# Nanobody substitutions at a strand and helix of a DUF4180 protein

The nanobody covers a surface of a DUF4180 domain-containing protein made of a β-strand, a glutamate-rich helix and a loop bearing phenylalanines. All structures and binding effects here are computed, not measured in a laboratory.

Target sequence: MIIIEGKAGKSRVLQDIINNQMRNRSVVVFDSVGIRGLRVPDGVQHFMLDGASVEEVVEEFMNNAFQFYEIDWIVFSVNADIMSFDLGIFKNLDRRYNHNFIITVQNNALDEVNVYYA

Starting nanobody: QVQLVESGGALVQPGGSLRLSCAASGFTGIDISNRWYRQAPGKEREWVATIYSANGNIAYEDSVKGRFTISRDDARNTVYLQMNSLKPEDTAVYYCAKLEFSYSLGKVSISWGQGTQVTVSS

This is the structural model for those sequences.
């Protein structure tokens, strides 16, 4: 999975990845942060979590509760700091989607956005 | 808006049984799952059981496995929690919740009931 972490600017990095690297791809974004002004090209779907937790949504995916056909990429925007959040909850879902999986997470120790594979 | 109303909470002796009901009303998005949570005094709300709408899969918290059964009646828009072999540690306010998905609103939402009190005391 790809991790986008930092104090600020994660949403811009995510927007650039979606616009430049995921054209003509089926992408689903689950957003627990409330990313304002995320511009999604055709084939990208953006869902706000309204009281539901990231963990609950991951469980629903693992139990085939969502009917998304031919998803190429899954994105989770996590409203928590990396030091206090168990990224391990994504392990099985990341494997199921062949590591076509992006997480944005807060890291208050980083002045610049860091992007890496985990 | 979805309205969820729990009922069936009562005072029972250890080893007793109760059946909780959660009646849903109102039109909603796509029904994803129905859940039961509980909250004991001075504790955080904890997950108890889930039934998934698409495949009917069921999951339970470990301490209730084999004692509690979640079920659903789609015709009545009602979810049940059958609680058997009740213990004092099961004393809590029980909440039902419904997880829903809306393409038109771009949301994954959870709705909560008001809760029903279950007290297990000798």
């Amino acid at each position: 999975m790809i991790i986008i972490e930092g104090k600020a600017g994660k949403s811009r990095v995510l927007q650039d990845i979606i616009n430049n690297q995921m054209r003509n791809r089926s992408v689903v974004v689950f957003d627990s942060v409330g990313i304002r002004g995320l511009r999604v090209p055709d084939g990208v779907q953006h869902f706000m979590l309204d009281g539901a937790s990231v963990e609950e949504v991951v469980e629903e995916f693992m139990n085939n509760a969502f009917q998304f056909y031919e998803i190429d990429w899954i994105v989770f925007s996590v409203n928590a700091d990396i030091m206090s959040f168990d990224l391990g909850i994504f392990k099985n879902l990341d494997r199921r989607y062949n590591h076509n999986f992006i997480i944005t997470v807060q890291n208050n120790a980083l002045d610049e956005v860091n992007v890496y594979y985990a | 808006q979805v309205q969820l109303v729990e009922s069936g909470g009562a005072l029972v002796q250890p080893g007793g049984s109760l059946r909780l009901s959660c009646a849903a009303s109102g039109f909603t998005g796509i029904d994803i799952s129905n859940r039961w949570y509980r909250q004991a005094p001075g504790k955080e709300r904890e997950w108890v059981a889930t039934i998934y709408s698409a495949n009917g899969n069921i999951a339970y918290e470990d301490s209730v496995k084999g004692r509690f059964t979640i079920s659903r009646d789609d015709a009545r828009n009602t979810v049940y929690l059958q609680m058997n072999s009740l213990k004092p540690e099961d004393t809590a306010v029980y909440y039902c919740a419904k997880l829903e998905f809306s393409y038109s609103l771009g949301k994954v939402s959870i709705s909560w009931g008001q809760g029903t009190q279950v007290t297990v005391s000798s």

Numbering is sequential along each chain and follows no antibody scheme. The binder's CDR3 pairs with the target strand at M48 and D50, while CDR1 and CDR2 face the helix and loop. Each candidate is made from the working design, the best so far, and compared with it. Substitutions are always in the binder.

## Candidate 1: N57Q/F101W

Binder N57 in CDR2 only grazes target N63, while F101 in CDR3 rests against target F47, F66 and F68. The predicted effect of N57Q/F101W is to reduce binding sharply.

No reliable complex emerges, and the pair is dropped. Tryptophan may be too bulky for the phenylalanine cluster, though the substitutions are not tested separately.

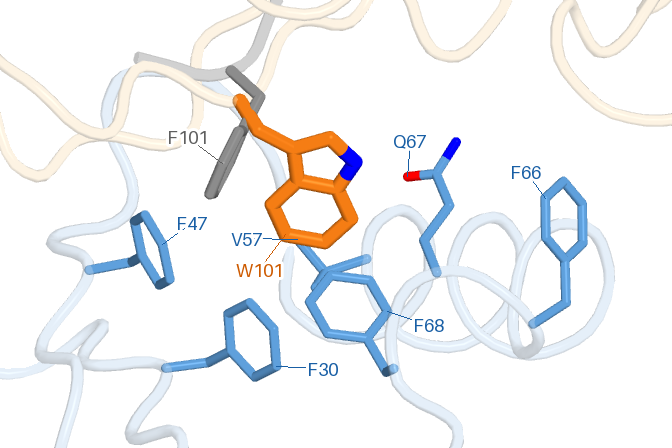
F101W near target F30, F47, V57, F66, Q67 and F68, with the old side chain gray, the new one orange and target residues blue. The close-ups each come from a single predicted structure, whose polar contacts are dashed; only those that persist from model to model count as bonds in the text.

## Candidate 2: Y52W/F101L

Binder Y52 in CDR2 lies against target E60 and N63, and F101 meets the phenylalanine cluster. Compared with the working design, Y52W/F101L produces much tighter predicted binding.

W52 keeps the tyrosine's contacts and adds a hydrogen bond to target E60, plausibly through its indole NH. L101 still meets target F47, F66 and F68, so that contact needs no aromatic ring. Elsewhere, binder A54 reaches target Q67, binder K107 forms a salt bridge with target D50, and binder V108 touches target F47. Either substitution could drive the gain, and both are carried forward.

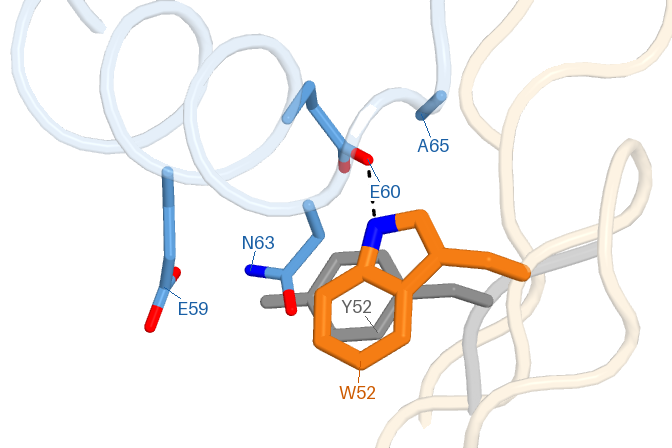
Y52W beside target E59, E60, N63 and A65.

## Candidate 3: I32N/V108K

Binder I32 in CDR1 touches target E60, A65 and F66. V108 in CDR3 sits against target F30, F47 and L49, its backbone hydrogen-bonded to M48 and D50. The predicted affinity flag for I32N/V108K is down, by a wide margin.

The binder cannot be placed with confidence, and neither substitution is kept. Both put polar groups against largely nonpolar surface, probably at a high cost in lost hydration.

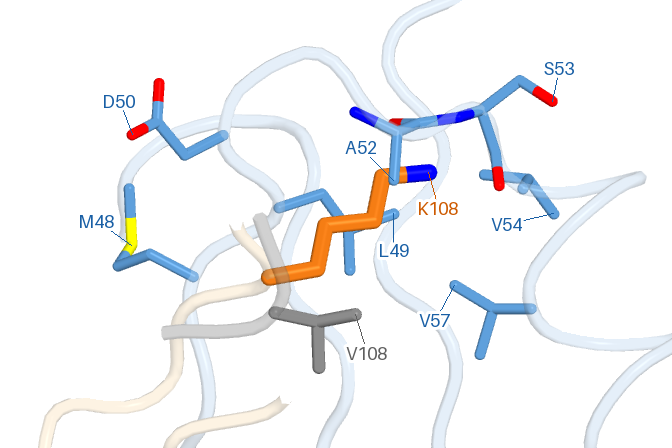
V108K, laid onto the working design's pose, near target M48, L49, D50, A52 and V57.

## Candidate 4: L99N

Binder L99, early in CDR3, leans on target E60. If L99N is made, the nanobody is expected to bind far worse.

No dependable binding mode is found, so leucine stays. Asparagine is similar in size but polar, which suggests that nonpolar packing matters here even beside a charged residue.

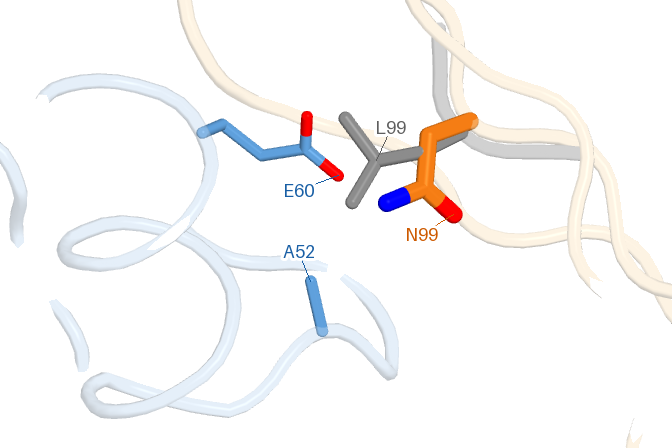
L99N, overlaid on the working design's pose, with target A52 and E60.

## Candidate 5: R35T/V108F

Binder R35 in CDR1 forms salt bridges with target E56, E59 and E60, and V108 contacts target F30, F47 and L49. The prediction marks R35T/V108F as probably a much worse binder.

The candidate has no trustworthy pose and is set aside. Threonine removes a charge that complements the helix, and phenylalanine may crowd the paired strands; either could be responsible.

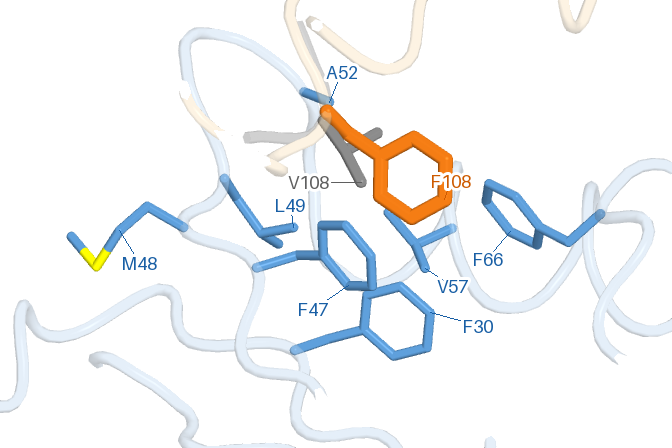
V108F, laid onto the working design's pose, among target F30, F47, L49, V57 and F66.

## Candidate 6: R35H/G106L

Binder R35 pairs with the helix glutamates, while G106 in CDR3 makes a backbone hydrogen bond with target M48. What R35H/G106L does to modelled binding is weaken it greatly.

The complex is too uncertain to read, and the working design stands. Histidine is shorter than arginine and mostly neutral, while leucine adds bulk where the backbones meet. Both plausibly contribute.

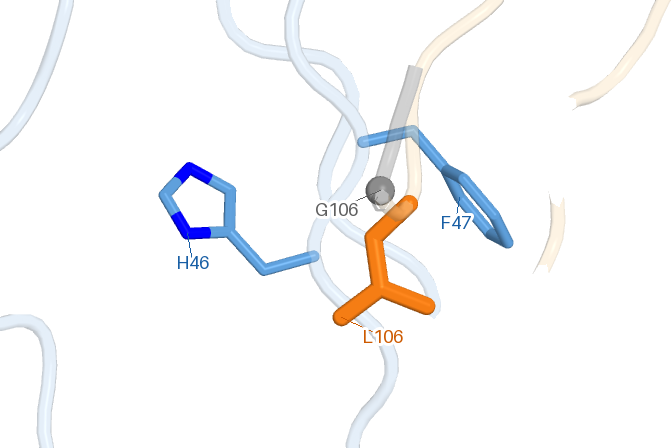
G106L, superimposed on the working design's pose, beside target H46 and F47.

## Candidate 7: V108Y

Binder V108, tucked against target F30, F47 and L49, now changes alone. Relative to the working design, V108Y gives much looser computed binding.

No convincing pose results, and valine is retained. A compact, β-branched side chain suits strand pairing, and tyrosine probably needs more room than this site readily offers.

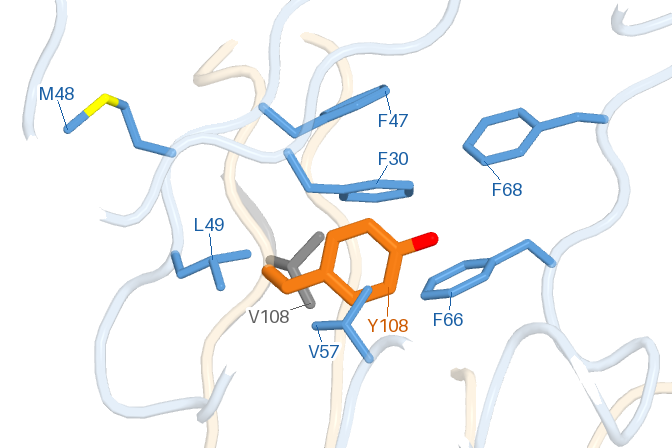
V108Y, laid onto the working design's pose, among target F30, F47, L49, V57, F66 and F68.

## Candidate 8: R35S

Binder R35 lies along target E56 and pairs its charge with E56, E59 and E60. For R35S, the predicted affinity flag points steeply down.

The binder's placement becomes uncertain, and arginine stays. This substitution isolates position 35, supporting the inference that the acidic helix favors a long, positively charged partner.

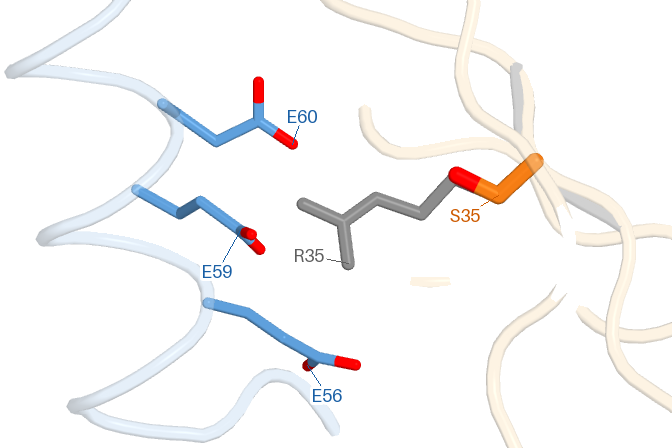
R35S, overlaid on the working design's pose, facing target E56, E59 and E60.

## Candidate 9: G106T

Binder G106 holds target M48 backbone to backbone. With G106T, the nanobody is predicted to bind far less well.

There is no reliable structure to inspect, and glycine is kept. Both threonine and leucine appear in poor candidates, so the loop may need glycine's small size or its unusual backbone angles.

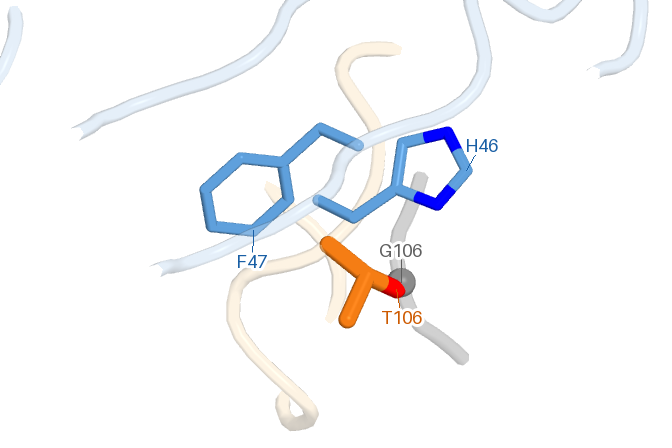
G106T, laid onto the working design's pose, next to target H46 and F47.

## Candidate 10: I110K

Binder I110 in CDR3 touches target G51 and A52 and shares a backbone hydrogen bond with D50. The computed annotation for I110K reads: probably a better binder.

K110 preserves these contacts and extends to target E56, forming a salt bridge. Lysine's hydrocarbon stem seems to replace the isoleucine packing while its charged tip reaches the acidic helix. That apparently outweighs the loss of binder A54's contact with target Q67, V108's with F47 and S109's hydrogen bond to D50. I110K joins the working design.

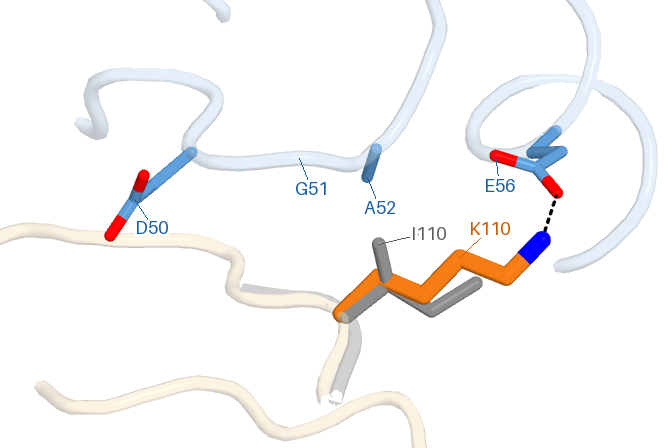
I110K with target D50, G51, A52 and E56.

## Candidate 11: I32L/K107T

Binder I32 contacts target E60, A65 and F66, and K107 in CDR3 forms a salt bridge with target D50. The predicted effect of I32L/K107T is to improve binding.

L32 keeps target A65 and F66 but leaves E60. T107 only skims target F47 and M48, and binder S109 settles against target D50. The contacts do not readily explain a gain that comes with a lost salt bridge, and neither substitution can be credited alone. Both are carried forward.

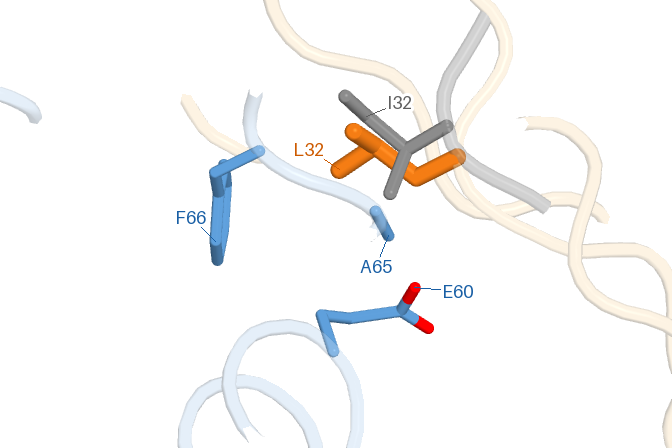
I32L beside target E60, A65 and F66.

## Candidate 12: W52S/L101D

Binder W52 covers target E60 and N63 and hydrogen-bonds to E60, while L101 sits on target F47, F66 and F68. Against the working design, W52S/L101D produces far looser predicted binding.

No credible complex is obtained, and the pair is discarded. Serine gives up a broad packing surface, and aspartate puts a negative charge against nonpolar rings, so both are likely liabilities.

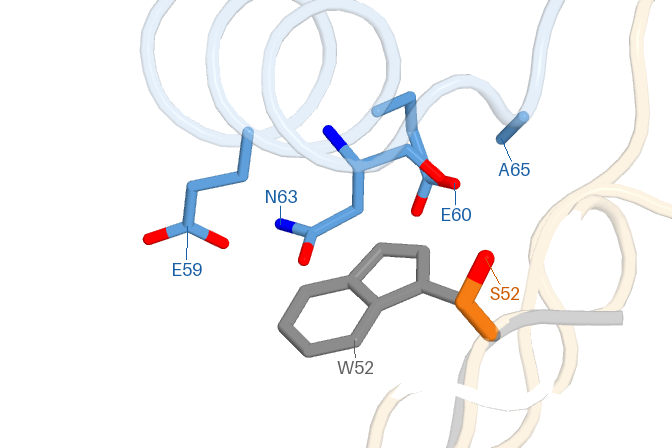
W52S, superimposed on the working design's pose, near target E59, E60, N63 and A65.

## Candidate 13: Y103H/T107S

In the binder's CDR3, Y103 rests on target F47 and T107 brushes target F47 and M48. The predicted affinity flag for Y103H/T107S is essentially flat.

H103 still meets target F47, and S107 remains as peripheral as threonine. A smaller ring appears sufficient at 103, but with no clear gain the working design is unchanged.

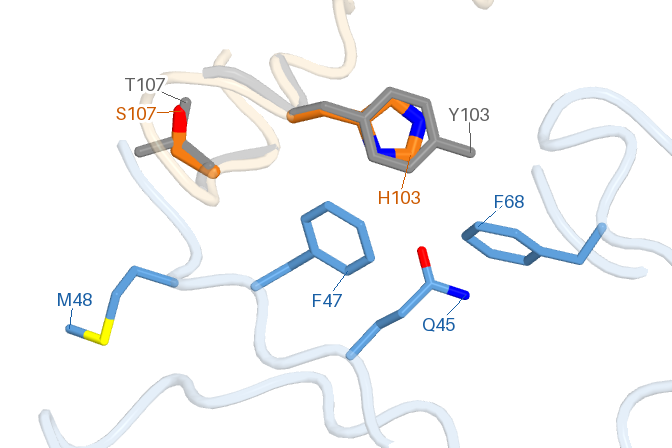
Y103H/T107S with target Q45, F47, M48 and F68.

## Candidate 14: W52S/T107I

Binder W52 engages target E60 and N63, whereas T107 has only glancing contact with the target strand. If W52S/T107I is made, the nanobody is expected to bind worse.

S52 touches target N63 but loses both the packing and the hydrogen bond at E60. I107 stays marginal, and binder S109 leaves target D50. Losing the indole is the likelier cause, although it is not isolated. The milder decline than with W52S/L101D suggests that aspartate adds its own penalty there. Neither substitution is adopted.

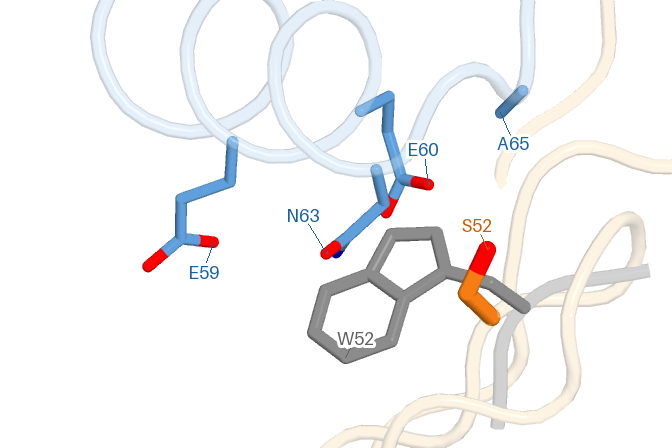
W52S beside target E59, E60, N63 and A65.

## Candidate 15: S102W

Binder S102 in CDR3 scarcely reaches target F47. The prediction marks S102W as probably a neutral change.

W102 makes just as little contact, and binder S109 no longer rests on target D50. The side chain at 102 likely points away from the interface, where extra bulk earns nothing. Serine stays.

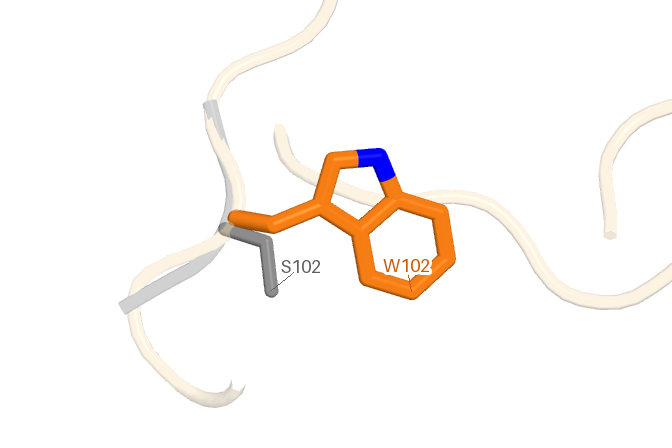
S102W, with no target residue close enough to be drawn.

## Candidate 16: N55T/V108Y

Binder N55 in CDR2 hydrogen-bonds to the backbone of target N63. V108 now lies against target F30, L49 and F66 while pairing with the strand. What N55T/V108Y does to predicted binding is reduce it.

T55 keeps the hydrogen bond and adds packing against target N63. Y108 retains the backbone pairing and target F30 and L49, but trades F66 for A52 and V57. Binder L32 loses target A65 and F66, binder L99 shifts from target E60 to E56, and binder Y103 reaches target Q45. Tyrosine seems to fit only by displacing other contacts, consistent with its poor showing alone. The pair is not kept.

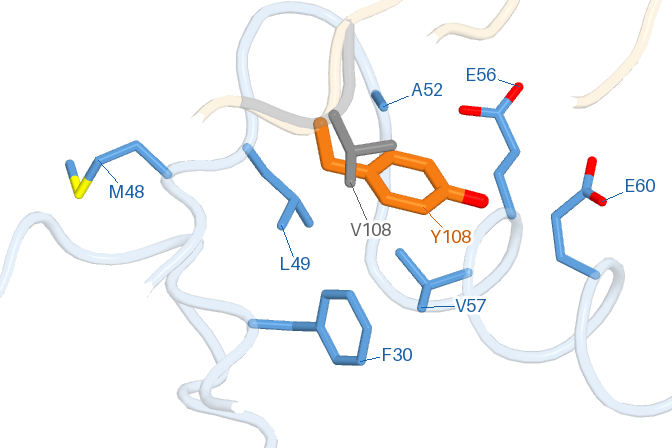
V108Y among target F30, M48, L49, A52, E56, V57 and E60.

## Candidate 17: A54G/I58T

In the binder's CDR2, A54 touches target A65, and I58 has no consistent target contact. Compared with the working design, A54G/I58T produces roughly equivalent predicted binding.

G54 only grazes target N63, N64 and A65. Binder W52, N55 and L99 gain contacts with target E59, N63 and A52, respectively, perhaps offsetting the missing methyl group. The working design stands.

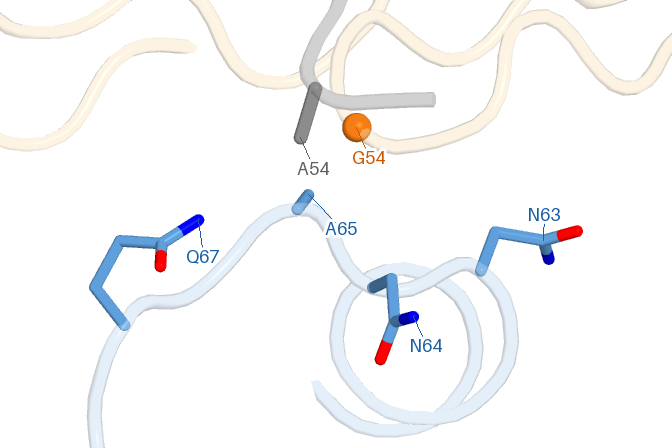
A54G near target N63, N64, A65 and Q67.

## The resulting design

The best design carries I32L/Y52W/F101L/K107T/I110K and is predicted to bind far better than the start, with a confidently modelled interface.

Final sequence: QVQLVESGGALVQPGGSLRLSCAASGFTGIDLSNRWYRQAPGKEREWVATIWSANGNIAYEDSVKGRFTISRDDARNTVYLQMNSLKPEDTAVYYCAKLELSYSLGTVSKSWGQGTQVTVSS

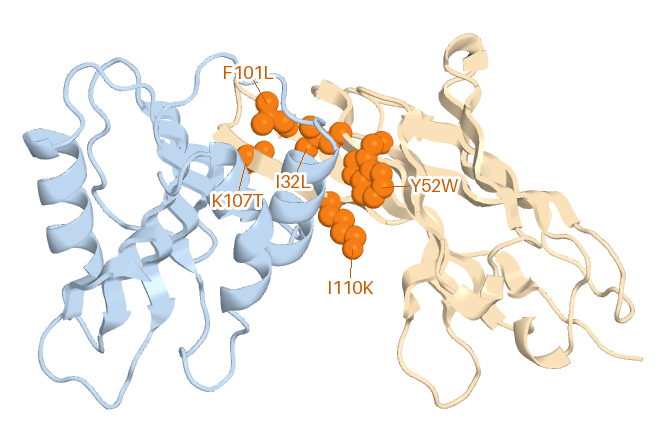
The whole final complex, with the target pale blue, the binder pale orange and side chains that differ from the start as orange spheres.

## What this target wants from a binder

Along the target strand, the predictions favor backbone pairing from binder positions 106, 108 and 110 to target M48 and D50. Glycine suits 106, and compact, nonpolar valine suits 108.

At the acidic helix, they favor long, positive side chains: binder R35 facing target E56, E59 and E60, and binder K110 reaching E56. Binder S33 and Y37 add hydrogen bonds, though neither is varied. Around target E60, the preferred design places nonpolar leucine at 99 and tryptophan, a broad ring that donates a hydrogen bond, at 52. Over the target's phenylalanines it places leucines at 32 and 101. The choices at 32, 52 and 101 rest on paired substitutions.

Binder positions 54, 58, 102, 103 and 107 appear more tolerant. The predictions argue against removing the charge at 35, adding a side chain at 106, enlarging 108, shrinking 52 to serine, or putting polar groups at the packing positions 32, 99, 101 and 108.